# Fitting a minibinder to an ArsR family regulator

How can a small helical protein cover hydrophobic side chains on a surface while also satisfying the charged groups among them? That is the problem posed by this site on an ArsR family transcriptional regulator from an Omnitrophica bacterium.

Target sequence, possibly a single domain: MVDTLSLTKSKIRRALLRLFFANPSQKYYLRELERKLGYSAGNIRRELLRLKEDELFTTQKTANLLYYSLNSSHPLFEELKSIVSKTTQDDRSLKKALSSVLLKKHG

Starting 64-residue binder: QQELLERFKEILEEFKKLGSSGGNSIFAFLFELFEDLGEDQREDFVAIVQRMLEKYEKAAKKKQ

Computed backbone of the complex, before any changes:
């Protein structure tokens, strides 16, 4: 049995979340992300825009480059950080991380 | 299971009301997790997401 999420639907989103939450004070520009993650700049840009629209990421221009960083003021920042941190190893870790969060019962 | 899915959809609608036009990225991620869970875990997951909505809703009210 394969215990993976659909990798084709969310690979780039998960890669971005893993990178940014592993380095929460760091900022990156698009070409840097292309080099680090190995996806095309166009596909990365589309996902960055969605994350910015969700107010999870923010932008700033410095020295004629557009940088992206986490919005640490997002109301769900800590919850997302916890989920992502527990899944940084592989997709099987995602199931384990979710089980950890689910042990907090509010039924 | 249809009842849990409808409750989850209602939670998504509440997020849209709070002015997050792009809140779909967070819930797309969470929905993918929901689909991967066994039936035993889904009820607890929806409860967790409901708690997240309540926190987000409370934060939005403080800014208004």
């Amino acid at each position: 049995m394969v215990d993976t999420l659909s990798l084709t639907k969310s690979k780039i989103r998960r890669a971005l979340l893993r990178l940014f939450f592993a380095n929460p004070s760091q900022k990156y520009y698009l070409r840097e992300l292309e080099r680090k993650l190995g996806y095309s700049a166009g596909n990365i840009r589309r996902e960055l825009l969605r994350l910015k629209e969700d107010e999870l990421f923010t932008t700033q221009k410095t020295a004629n480059l557009l940088y992206y960083s986490l919005n640490s003021s997002h109301p769900l920042f800590e919850e997302l950080k916890s989920i992502v941190s527990k899944t940084t190893q592989d997709d099987r870790s995602l199931k384990k991380a979710l089980s950890s969060v689910l042990l907090k019962k509010h039924g | 299971q249809q009842e849990l899915l409808e409750r989850f959809k209602e939670i998504l609608e509440e997020f849209k009301k709070l002015g997050s036009s792009g809140g779909n990225s967070i819930f797309a991620f969470l929905f993918e997790l929901f689909e991967d869970l066994g039936e035993d875990q889904r009820e607890d997951f929806v409860a967790i997401v409901q708690r997240m909505l309540e926190k987000y809703e409370k934060a939005a009210k403080k800014k208004q």

Nothing was tested at the bench: all structures and outcomes are computed. Each trial mutates the template, the best design so far, and is compared with it.

## Trial 1: G22N, S25K, A47Y

The binder's S25, early in helix 2, rests against target L51 and hydrogen-bonds to target D54. G22 in the preceding loop and A47 in helix 3 have no steady partners. What do G22N, S25K and A47Y do?

The variant ranks lower and is dropped. It cannot be placed reliably on the target. Lysine might pair with D54 but may be too long to fit, though any of the mutations could be responsible.

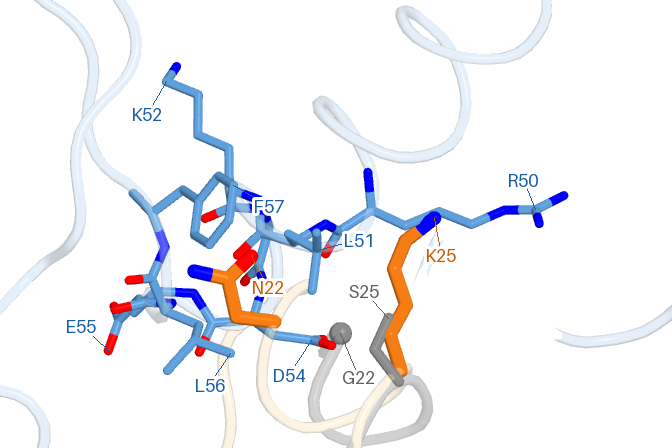
S25K and G22N, overlaid on the template's pose near target L51 and D54, with old side chains gray, new ones orange and target residues blue. Only one of the repeated predictions is pictured each time, with dashes for its possible hydrogen bonds; the text follows the consensus of the predictions, so the two can differ.

## Trial 2: E32L, D36Q

In helix 2, binder E32 hydrogen-bonds to target S10 and forms a salt bridge with R13, while D36 has no regular contact. How do E32L and D36Q fare?

They are expected to hurt, so the template stays. The binding mode becomes uncertain, plausibly because leucine can replace neither polar interaction.

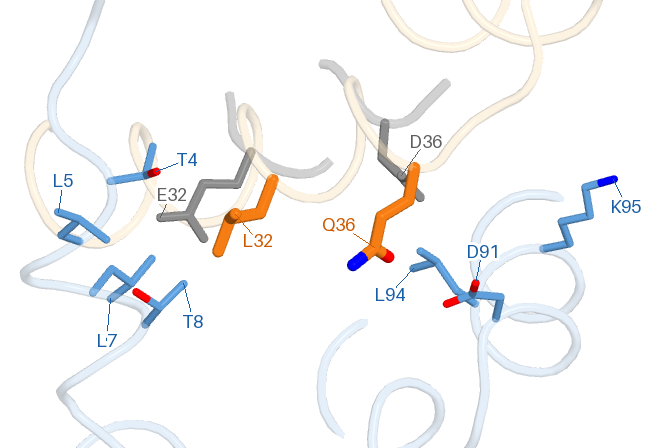
E32L and D36Q, with target residues including L7, T8, D91 and L94.

## Trial 3: Q41H, I48L

In helix 3, binder Q41 grazes target S99, and I48 lies against V101 and L102. Do Q41H and I48L change the ranking?

It is essentially unchanged, and neither is kept. H41 meets target D91 and K95, and L48 meets I83, L98 and L102. The swap at 48 seems to trade one hydrophobic fit for another.

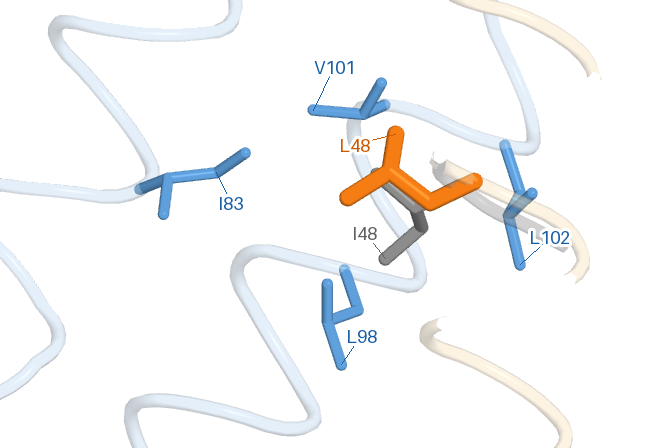
I48L, with the old binder overlaid on the new pose, beside target I83, L98, V101 and L102.

## Trial 4: S25A, D36I

Binder S25 touches target L51 and bonds to D54, while D36 is unengaged. What follows from S25A and D36I?

This design is predicted to bind more tightly and becomes the template. A25 nestles against target R50 and L51, keeping the backbone hydrogen bond to D54, and the backbones of binder N24 and I26 now bond there too. I36 reaches target L94. Closer seating of the helix and added hydrophobic contact could both contribute.

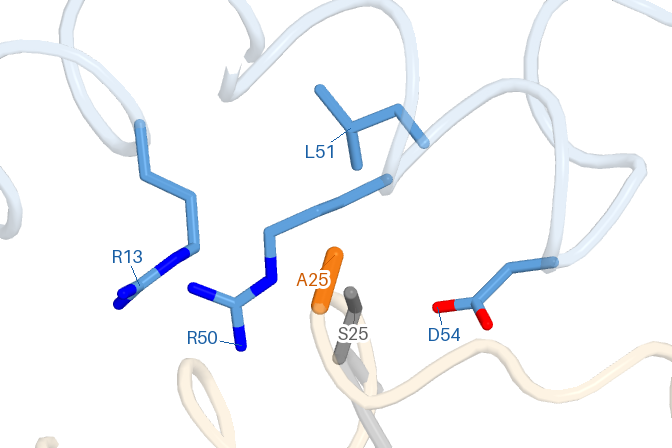
S25A among target R13, R50, L51 and D54.

## Trial 5: G23K, I36W, I48Y

The binder's loop residue G23 bonds to target D54 through its backbone, I36 touches L94, and I48 touches L102. What comes of enlarging them with G23K, I36W and I48Y?

The calculation has no real preference, and the template stands. K23 keeps the backbone bond, W36 spreads over target D91, L94 and K95, and Y48 spans I83, V101, L102 and K105. Binder I26 and M52 lose contact with target L56 and I83, respectively, perhaps offsetting the gains.

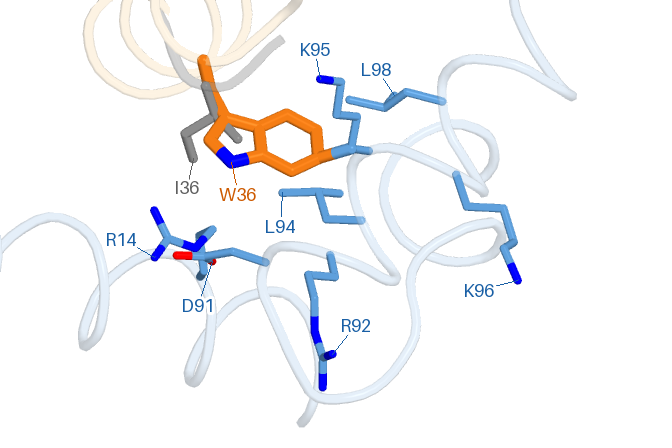
I36W, with target residues including D91, L94 and K95.

## Trial 6: A25L, D44E

Binder A25 sits against target R50 and L51, and D44 in helix 3 brushes L102. What is the effect of A25L with D44E?

The pair is disfavored by the calculation and discarded. No dependable pose emerges. Leucine may push the start of helix 2 away from D54.

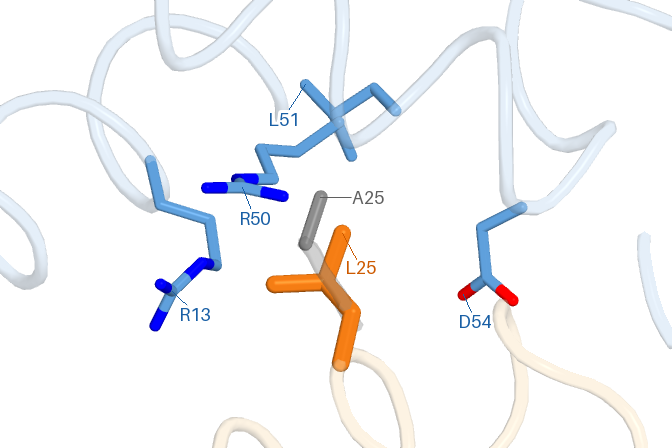
A25L near target R13, R50, L51 and D54.

## Trial 7: A25E, L33M, D44R

Binder A25 adjoins target R50 and L51, L33 in helix 2 contacts L94, and D44 skims L102. Where do A25E, L33M and D44R rank?

They rank far lower and are set aside. The placement is unresolved. Glutamate at 25 would bring both bulk and a negative charge close to target D54, a possible cause.

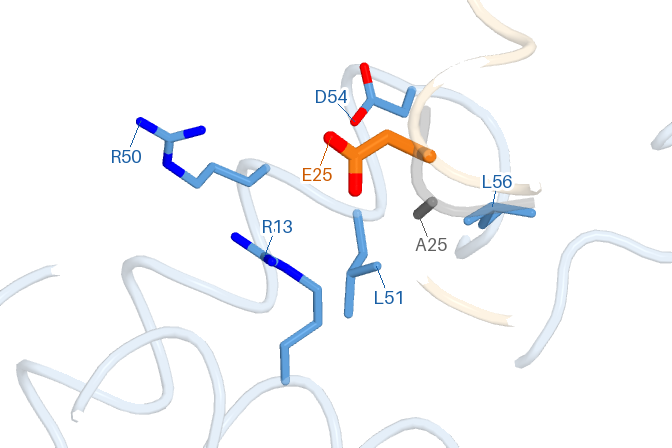
A25E near target R50, L51, D54 and L56.

## Trial 8: S21R, I26F

The binder's loop residue S21 hydrogen-bonds to the backbone of target E53. I26 in helix 2 contacts D54, L56 and L80, with a backbone bond to D54. What happens with S21R and I26F?

The variant is predicted to bind much more weakly and is not kept. Its position on the target is unclear. The ring may crowd the target leucines, or the serine's hydrogen bond may be missed.

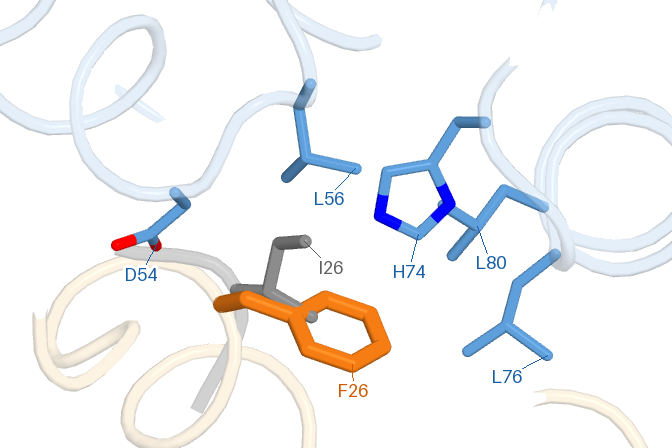
I26F, with target residues including D54, L56 and L80.

## Trial 9: E43M, A59H

In helix 3, binder E43 has no steady partner and A59 touches target P75. Do E43M and A59H matter?

The ranking holds about level, leaving the template in place. M43 remains unengaged and H59 still touches P75, suggesting that both positions are peripheral.

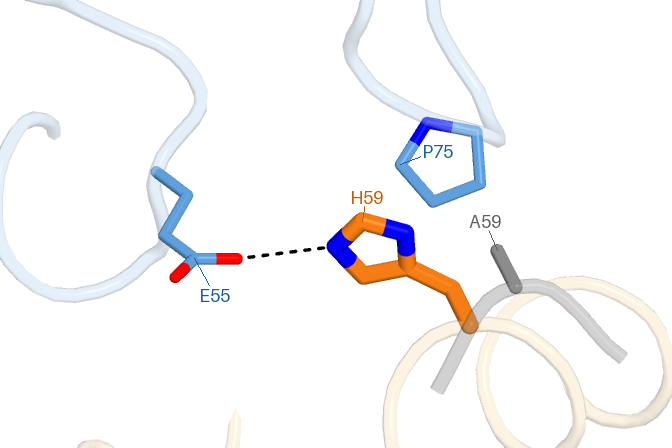
A59H beside target E55 and P75.

## Trial 10: G23L, N24K, L33A

Binder G23 and N24, where the loop enters helix 2, make backbone bonds to target D54, and L33 leans on L94. How do G23L, N24K and L33A compare?

They are strongly favored by the calculation and form the new template. L23 and K24 keep the backbone bonds, A33 only skims target I83 and T87, and the binder shifts. Its I36 moves from target L94 to R14, its L37 gains K86 and T87, and its F15 and A59 pull back from L76 and P75. The smaller residue at 33 may permit this reseating, but its effect is not isolated.

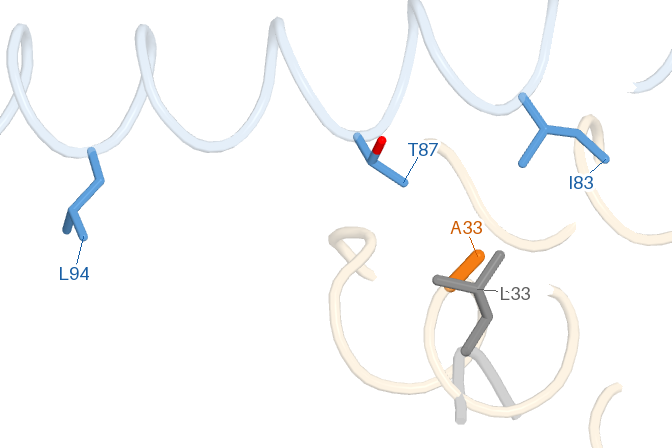
L33A with target I83, T87 and L94.

## Trial 11: F15Y, A25F, D44F

Binder F15 in helix 1 now grazes target L76, A25 still meets R50 and L51, and D44 brushes K86. What do the aromatic mutations F15Y, A25F and D44F bring?

They are expected to hurt badly and are dropped. No trustworthy arrangement is found. Crowding at 25 would fit the earlier trials.

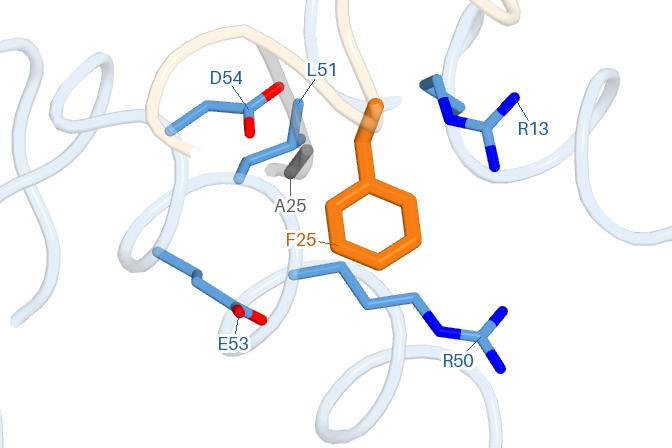
A25F, with target residues including R50, L51 and D54.

## Trial 12: G22R, E32D, D44E

Binder G22 lightly touches target E53 and D54. E32 bonds to S10 and pairs with R13 and R14, while D44 just reaches K86. What results from G22R, E32D and D44E?

Predicted binding is about the same, so the template is retained. R22 and E44 form salt bridges with target E55 and K86, respectively. D32 keeps S10 and R13 but loses R14, and binder I26 loses target L56. Gains and losses may cancel. The tolerance of D44E here also points toward A25L as the trouble in trial 6.

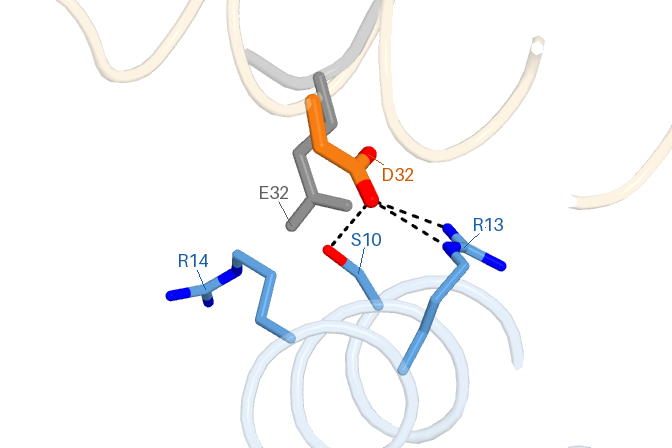
E32D facing target S10, R13 and R14.

## Trial 13: A25L, E32H, F45V

Binder A25 abuts target R50 and L51, E32 engages S10, R13 and R14, and F45 in helix 3 covers I83. How does the combination of A25L, E32H and F45V do?

It ranks much lower and is abandoned, with no clear docking position. Added bulk at 25, lost charge at 32 and reduced coverage of I83 are all candidates.

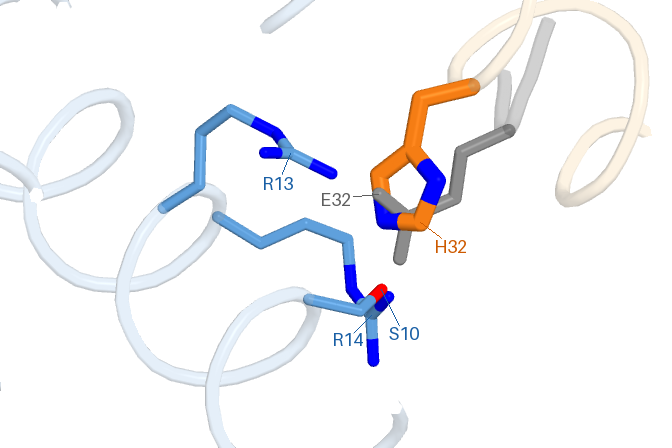
E32H, overlaid on the template's pose, by target S10, R13 and R14.

## Trial 14: A25L, R51K

Binder A25 contacts target R50 and L51, and binder R51 in helix 3 forms a salt bridge with target E79. What about A25L with R51K?

Much weaker binding is predicted, and the template remains. The modelled complex is unreliable. Since lysine preserves the charge at 51, leucine at 25 is the likelier cause.

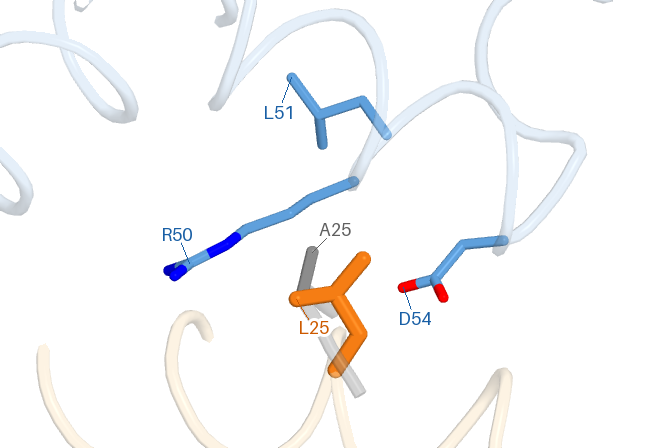
A25L, overlaid on the template's pose, by target R50, L51 and D54.

## Trial 15: A25G, Q41N, I48F

Binder A25 lies against target R50 and L51, Q41 grazes K86, and I48 contacts E79, I83 and K86. What is the outcome of A25G, Q41N and I48F?

The calculation strongly disfavors them, and none is kept. G25 retains the bond to D54 but loses R50 and L51. N41 disengages, F48 loses K86, and binder I26, I36 and L37 each lose contact with a target residue. Glycine may leave a gap and loosen the helix, although the other mutations could contribute.

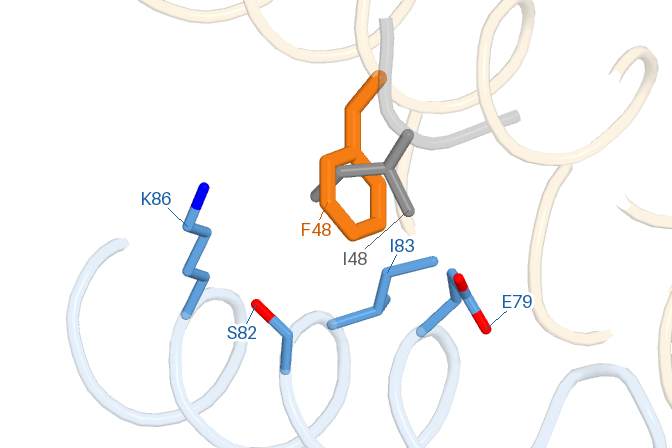
I48F beside target E79, S82, I83 and K86.

## Trial 16: A28R, E32D, F45L

Binder A28 in helix 2 brushes target R13, E32 engages S10, R13 and R14, and F45 rests on I83. Where do A28R, E32D and F45L leave the design?

It ranks higher and becomes the template. R28 lies along target R13, despite the like charge of nearby R50. D32 keeps S10 and R13 but gives up R14, L45 still covers I83, and binder D44 settles against target K86. Added packing may help, but the contacts do not clearly explain the gain.

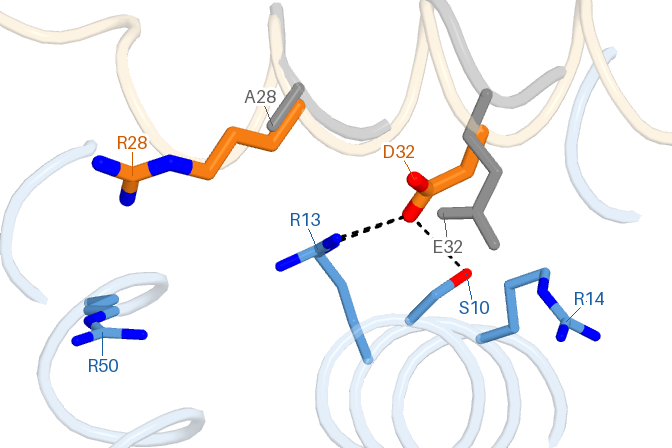
E32D and A28R with target S10, R13, R14 and R50.

## The resulting design

The best design comes from trial 16. It ranks far above the start, has a confidently predicted interface, and carries G23L, N24K, S25A, A28R, E32D, L33A, D36I and F45L.

Final sequence: QQELLERFKEILEEFKKLGSSGLKAIFRFLFDAFEILGEDQREDLVAIVQRMLEKYEKAAKKKQ

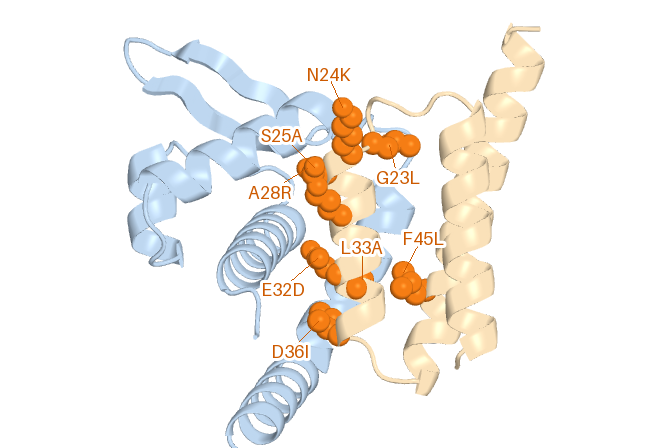
The final complex, with the target pale blue, the binder pale orange and side chains that differ from the start as orange spheres.

## What this target wants

The predictions favor a binder whose backbone at 24 to 26 hydrogen-bonds to target D54, with alanine at 25 against R50 and L51. Serine is workable there, but every variant with a larger residue or glycine ranks lower, always alongside other mutations.

The hydrophobic center rests on binder I26 against target L56 and L80, and F29 against L17, L80, I83 and V84. From helix 3, aliphatic residues at 45 and 48 cover I83, while M52 and Y56 cover L76. A small residue at 33 accompanies the favored pose, in which I36 meets target R14 and L37 meets K86, T87 and D90.

At the rim, the predictions favor an acid at binder 32 for target S10 and R13, an acid at 44 for K86, and lysine at 55 for E79. They argue against crowding 25, and more tentatively against a ring at 26 or removing the charge at 32. Extra contacts alone do not ensure tighter predicted binding.